# Side-chain swaps in a minibinder against azurin

Target, the bacterial copper protein azurin: MQYDNNELTAPATCKEITVTLHHTGKLAKEAMGHNWVLVNTPDVAAVANAGMAAGLASNYVAAGDKRVLAATKVVGGGESTSVTFSTAALKKGGSYAYLCTFPGHYALMHGTFKFE

Starting binder, 65 residues: DRPARALAEFRREVLREYGEEKAAEVARSPFAFGRSMPAAGDGFFSKDIPERIQRLFLRVLREMQ

Co-folded model of the target and the binder:
Amino acid sequence: MQYDNNELTAPATCKEITVTLHHTGKLAKEAMGHNWVLVNTPDVAAVANAGMAAGLASNYVAAGDKRVLAATKVVGGGESTSVTFSTAALKKGGSYAYLCTFPGHYALMHGTFKFE
Amino acid sequence: DRPARALAEFRREVLREYGEEKAAEVARSPFAFGRSMPAAGDGFFSKDIPERIQRLFLRVLREMQ
Repeated sequence: MQYDNNELTAPATCKEITVTLHHTGKLAKEAMGHNWVLVNTPDVAAVANAGMAAGLASNYVAAGDKRVLAATKVVGGGESTSVTFSTAALKKGGSYAYLCTFPGHYALMHGTFKFE
Repeated sequence: DRPARALAEFRREVLREYGEEKAAEVARSPFAFGRSMPAAGDGFFSKDIPERIQRLFLRVLREMQ
């Protein structure tokens, strides 16, 4: 269980980015759901914990969490989801991370996002 | 069978550390135990959770995906 990569890079000249997540497992989203959530690197633990408390109905992302820069919904095995987001809030060379916020998954499912 | 063995070992350690009620919760829903595993940052869980419990939980996730 992990993302295909532990690093993603987008050129700083991009104004809009689309990330697609494919869940290649077999279990339903209630048991083994996955999402892709982008944050500033220092916020990983706080967003993960707030998402855990928010529950599956909120796709494990707390409503109005301003630390979340982009997020997909939670998907189960065999499903795919995408998010398209503006880069207006990103800074070239900034420190960004992505994670799965399904409870406990972030320890195995996280990576670095480079905006260069 | 590796998944069954991973779960049995995890349940046994949860029983030892937290008692019968928590172990019964794991038996019903081992993946839901993640709700007892707050993040501490950089791929680690809270230090209040014994390292062995953390490792066994992650093994269950990997084996039973």

The site combines azurin's loop residues, including M1, L27, M32 and F102 to G104, with helical stretches around A45 and Y106. The binder meets it with helix 3, the following loop, helix 4 and its C-terminus. All structures and binding outcomes here come from computer prediction, not measurement.

Each candidate is made from, and compared with, the best design so far, called the parent. Swaps always refer to binder residues.

## G43→L and F45→V

With G43→L and F45→V in the binder's loop, computed binding goes down sharply. In the parent, G43 grazes azurin's Y106, A107 and H110, while F45 rests against G104, Y106 and A107. The candidate has no reliable pose. Leucine may crowd the loop, or valine may suit it poorly; the pair cannot be separated.

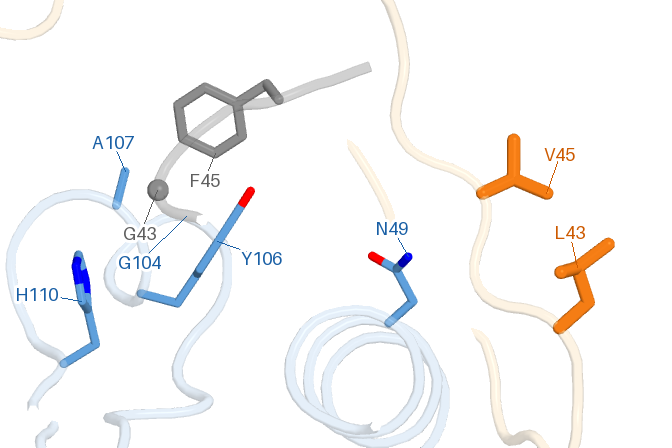
G43→L and F45→V overlaid on the parent's pose near azurin's Y106, A107 and H110, with old side chains gray, new ones orange and target residues blue. Dashes in these pictures mark polar contacts in a single prediction; the text follows the consensus of the predictions, so the two can differ.

## R35→D and F57→T

Combining R35→D and F57→T puts the candidate far behind in the prediction. R35, in helix 3, hydrogen-bonds to azurin's Y60 and lies against P103; F57, in helix 4, covers the target's G104. Both replacements are short and polar, and either could explain why the binder is no longer placed with confidence.

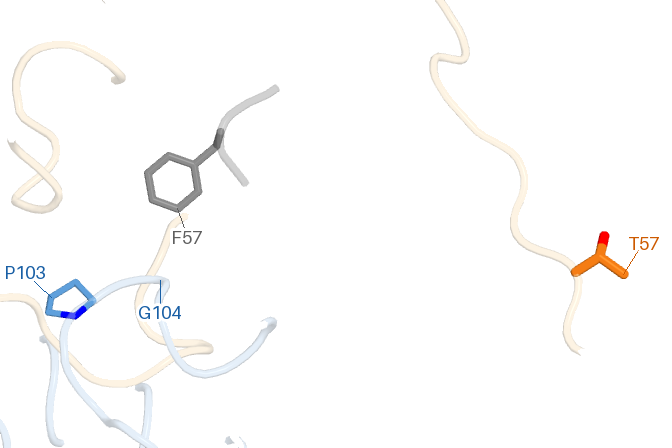
F57→T superimposed on the parent's pose beside azurin's P103 and G104.

## P38→D

P38→D sends computed binding steeply down, leaving the pose uncertain. This loop proline only brushes azurin's N49 and M52, so lost packing explains little. Proline restricts the backbone, and its role may be to hold the loop's shape.

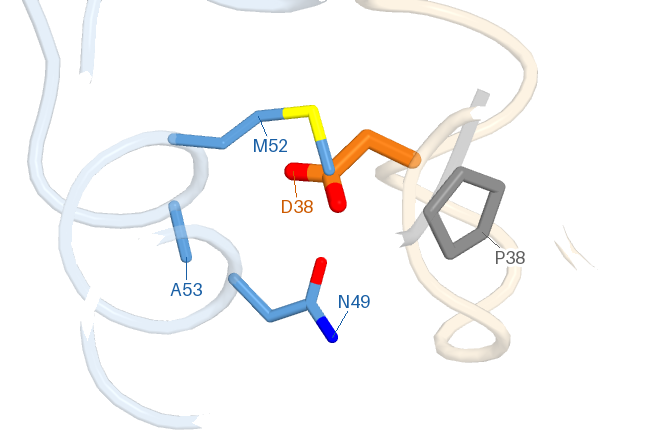
P38→D overlaid on the parent's pose near azurin's N49, M52 and A53.

## P38→Y and A40→E

The candidate carrying P38→Y and A40→E comes out behind in the prediction. It loses the proline and adds a charge at A40, whose backbone hydrogen-bonds to azurin's Y106 in the parent. Either might disturb the loop, but no dependable pose shows how.

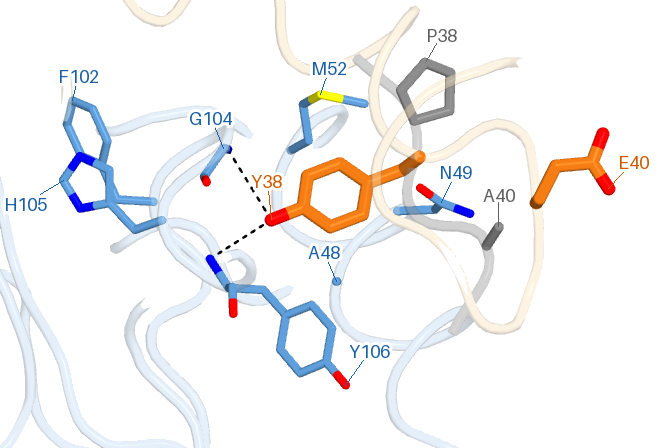
P38→Y and A40→E with azurin's N49, M52 and Y106.

## G34→L

After G34→L, computed binding goes down and the docking is unresolved. The glycine in helix 3 lightly touches azurin's M52, P103 and G104. The helix probably passes too close here to accommodate leucine.

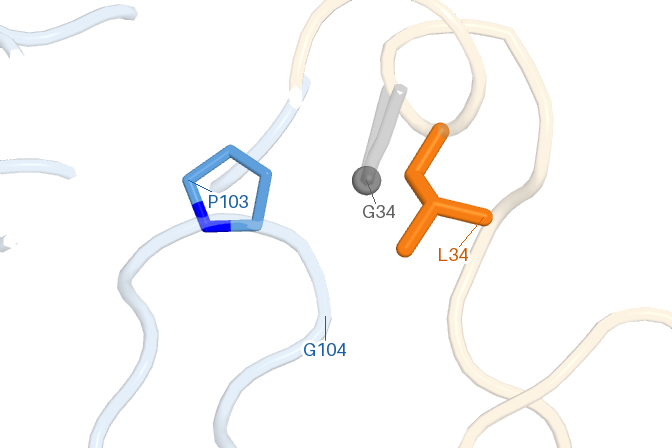
G34→L laid over the parent's pose next to azurin's P103 and G104.

## P38→M and G43→F

Together, P38→M and G43→F come out far behind in the prediction. Both put larger hydrophobic side chains at loop positions that only skim the target, near its M52 and Y106 respectively. No trustworthy pose emerges, perhaps because the loop needs its proline, its glycine or both.

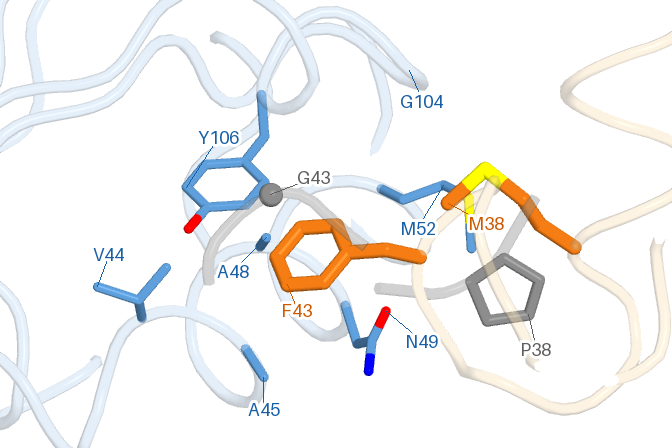
P38→M and G43→F with azurin's N49, M52 and Y106.

## P38→N

With P38→N, computed binding again goes down heavily, and the binder's placement is unclear. Neutral asparagine fares much like aspartate beside azurin's N49 and M52. That points to the missing proline, more than to charge, as the problem.

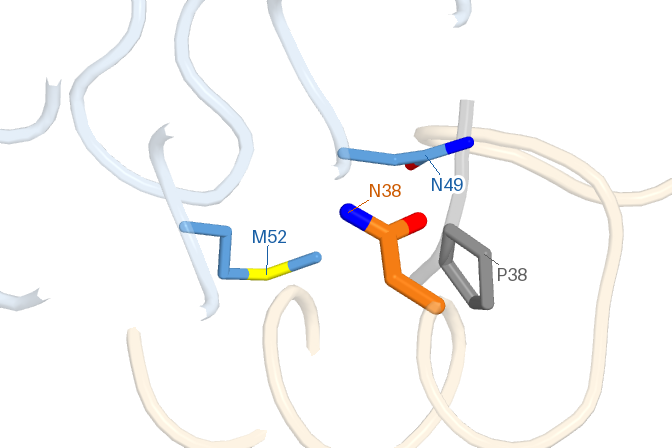
P38→N beside azurin's N49 and M52.

## F31→S and M37→R

F31→S paired with M37→R falls behind in the prediction, without a credible pose. F31, in helix 3, covers azurin's L27, A31 and M32, a hydrophobic patch that serine would leave exposed. That is a plausible cause, but the loop residue M37, which has no consistent target contact, changes too.

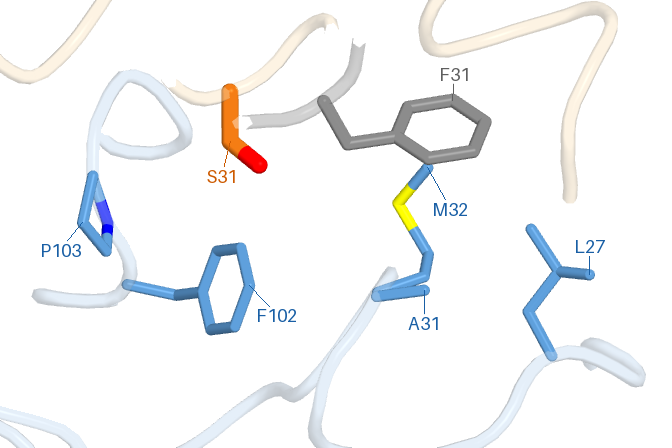
F31→S near azurin's L27, A31 and M32.

## R62→K

R62→K leaves computed binding essentially unchanged, so the parent stays. In helix 4, arginine grazes azurin's L108, and lysine packs against it more fully. Both offer a long aliphatic stem with a positive tip, which may explain the tie.

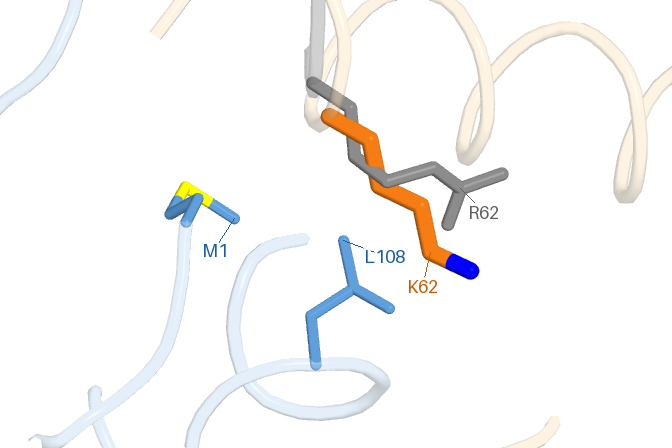
R62→K with azurin's M1 and L108.

## M37→R and L61→I

Computed binding goes down a long way with M37→R and L61→I. L61, in helix 4, nestles against azurin's M1, H105 and L108. Isoleucine branches closer to the backbone and may fit that space badly. The pose is unreliable, however, and arginine at binder position 37 could also contribute.

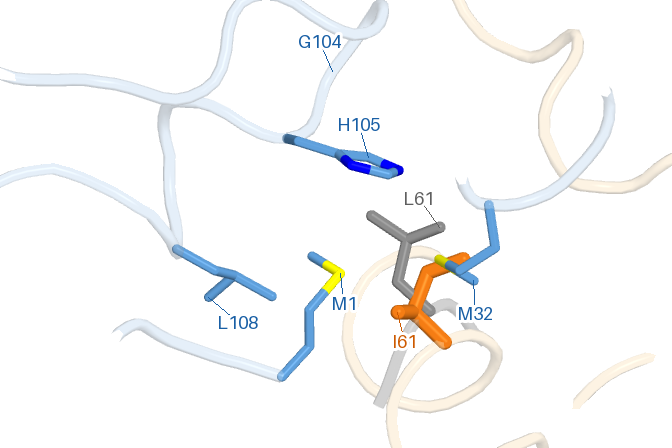
L61→I overlaid on the parent's pose among azurin's M1, H105 and L108.

## F45→L

F45→L comes out ahead in the prediction and becomes the parent. Where phenylalanine lay against azurin's G104, Y106 and A107, leucine only brushes Y106. The binder's F44 now packs against the target's H110, while its F57 leaves G104. The smaller residue may let the loop settle differently, since its own contacts do not explain the gain.

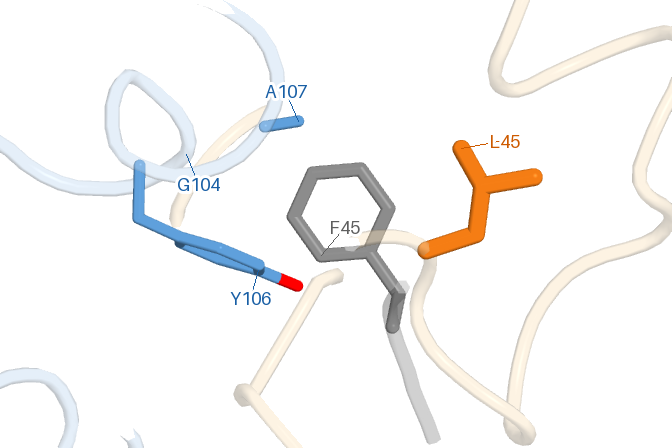
F45→L beside azurin's G104, Y106 and A107.

## Q65→F

Q65→F drops far behind in the prediction, with no settled pose. In the parent, this terminal glutamine hydrogen-bonds to the backbone of azurin's M1, packs against M1 and M32, and makes backbone-to-backbone hydrogen bonds with K26 and L27. Phenylalanine lacks the side-chain amide, and its bulk may dislodge the whole terminus.

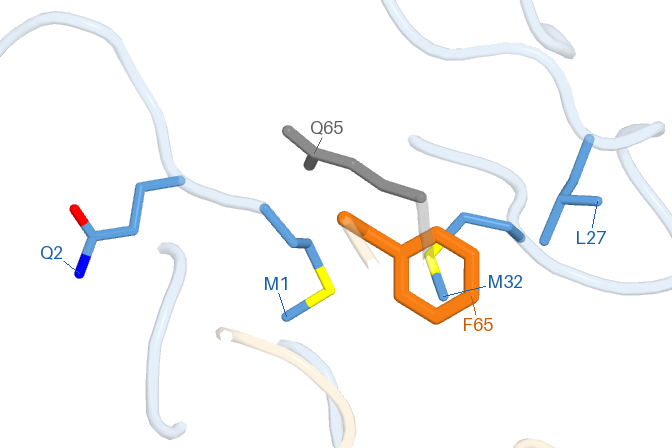
Q65→F near azurin's M1, L27 and M32.

## F31→Y and F44→W

With F31→Y and F44→W, computed binding goes up, and both swaps carry forward. Tyrosine keeps phenylalanine's contacts with azurin's L27, A31 and M32. In the loop, tryptophan retains the packing against the target's Y106 and H110 and also reaches its V44. The broader ring is a plausible source of the gain, though this pair alone cannot establish that.

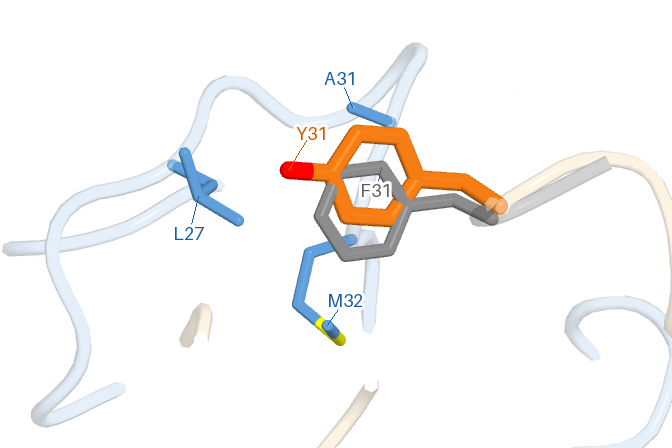
F31→Y against azurin's L27, A31 and M32.

## Y31→V

Y31→V lands behind the parent in the prediction. Valine still touches azurin's A31 but loses L27 and M32. It is hydrophobic, yet apparently too short to span the patch as a ring does.

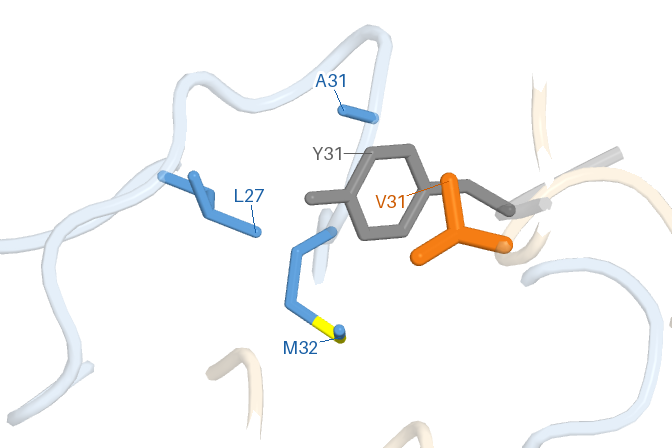
Y31→V with azurin's L27, A31 and M32.

## Y31→F

On restoring the original residue with Y31→F, computed binding goes up strongly, giving a new parent. The ring touches the same azurin residues, L27, A31 and M32, so tyrosine's hydroxyl may simply be unwelcome on this nonpolar surface. The binder's R35 also gains a hydrogen bond to the backbone of the target's M52, and its Q65 gains packing against M32.

This design differs from the F45→L parent only by F44→W, so the predicted advance over that design belongs to the tryptophan.

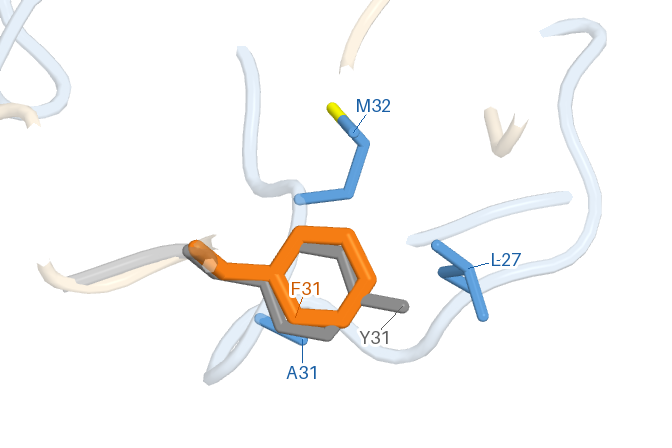
Y31→F against azurin's L27, A31 and M32.

## F31→E and A39→V

F31→E with A39→V comes out far behind in the prediction. Glutamate touches azurin's A31 and F102 but gives up L27 and M32, bringing charge to a hydrophobic patch. In the loop, valine adds packing against the target's A48 and keeps the backbone hydrogen bond to N49. However, the backbone bonds from binder positions 37, 38 and 39 to azurin's Y106 disappear, and W44 leaves the target's V44.

New contacts from the binder's L61 to H105 and M64 to L27 do not compensate. Either swap could drive the loss.

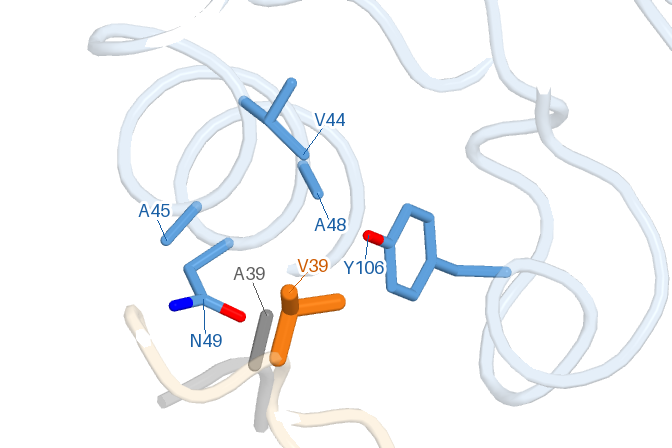
A39→V near azurin's A45, A48, N49 and Y106.

## L61→F

L61→F takes computed binding far down, and the pose becomes doubtful. In this parent, leucine sits against azurin's M1 and M32. Considering isoleucine's earlier showing in a pair, the space may require leucine's particular shape, with hydrophobicity alone insufficient.

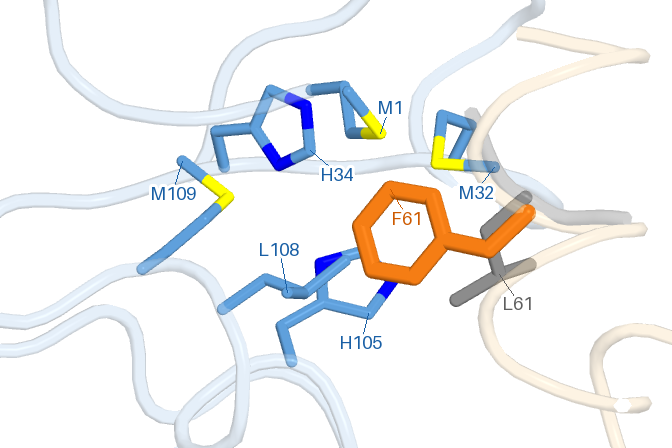
L61→F among azurin's M1, M32, H105 and L108.

## A40→K

A40→K trails far behind in the prediction. The loop alanine just touches azurin's A45, whereas lysine finds no steady partner, and the binder's R35 loses its hydrogen bond to the backbone of the target's M52. A shifted loop is possible, but these modest contact changes do not fully explain the drop.

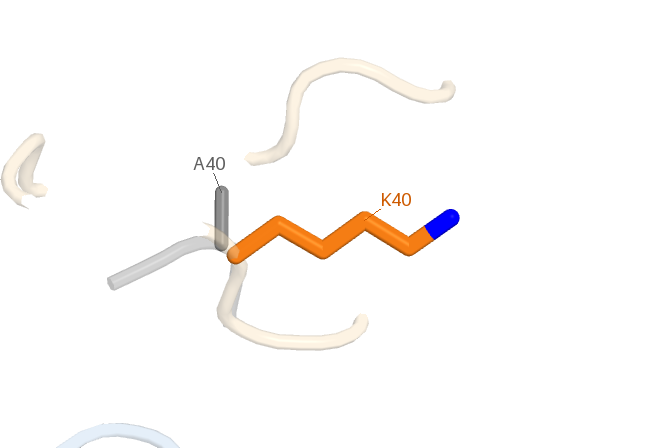
A40→K, with no azurin residue close enough to be drawn.

## The resulting design

The best design overall is the one produced by Y31→F: DRPARALAEFRREVLREYGEEKAAEVARSPFAFGRSMPAAGDGWLSKDIPERIQRLFLRVLREMQ

It differs from the start only by F44→W and F45→L. It comes out far ahead of the start in the prediction, with a confidently modelled interface.

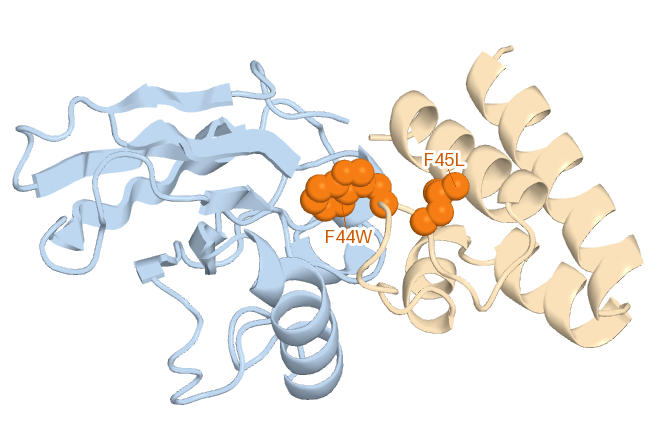
The final complex, with azurin pale blue, the binder pale orange and the side chains that differ from the start as orange spheres.

## What azurin wants from a binder

The predictions favor phenylalanine at binder position 31, spanning azurin's L27, A31 and M32. Tyrosine and valine do less well there. In the loop they favor tryptophan at 44, against the target's V44 and H110, with leucine beside it at 45.

Hydrogen bonds hold the middle of the modelled interface. The binder's R35 reaches azurin's Y60 and the backbone of M52. The backbone of binder residues 37 to 39 bonds to the target's Y106, and A39 also bonds to N49. Keeping P38 and the small G34 and A40 is favored; the evidence for keeping R35, A39 and G43 comes only from paired swaps.

Along helix 4, the binder's L58 covers azurin's A107 and L108, its L61 fits against M1 and M32, and either arginine or lysine serves at 62. The terminal Q65 ties into the target's M1, K26 and L27.

The predictions argue against replacing the loop proline, adding bulk at binder position 34, placing lysine at 40, or putting phenylalanine at 61 or 65.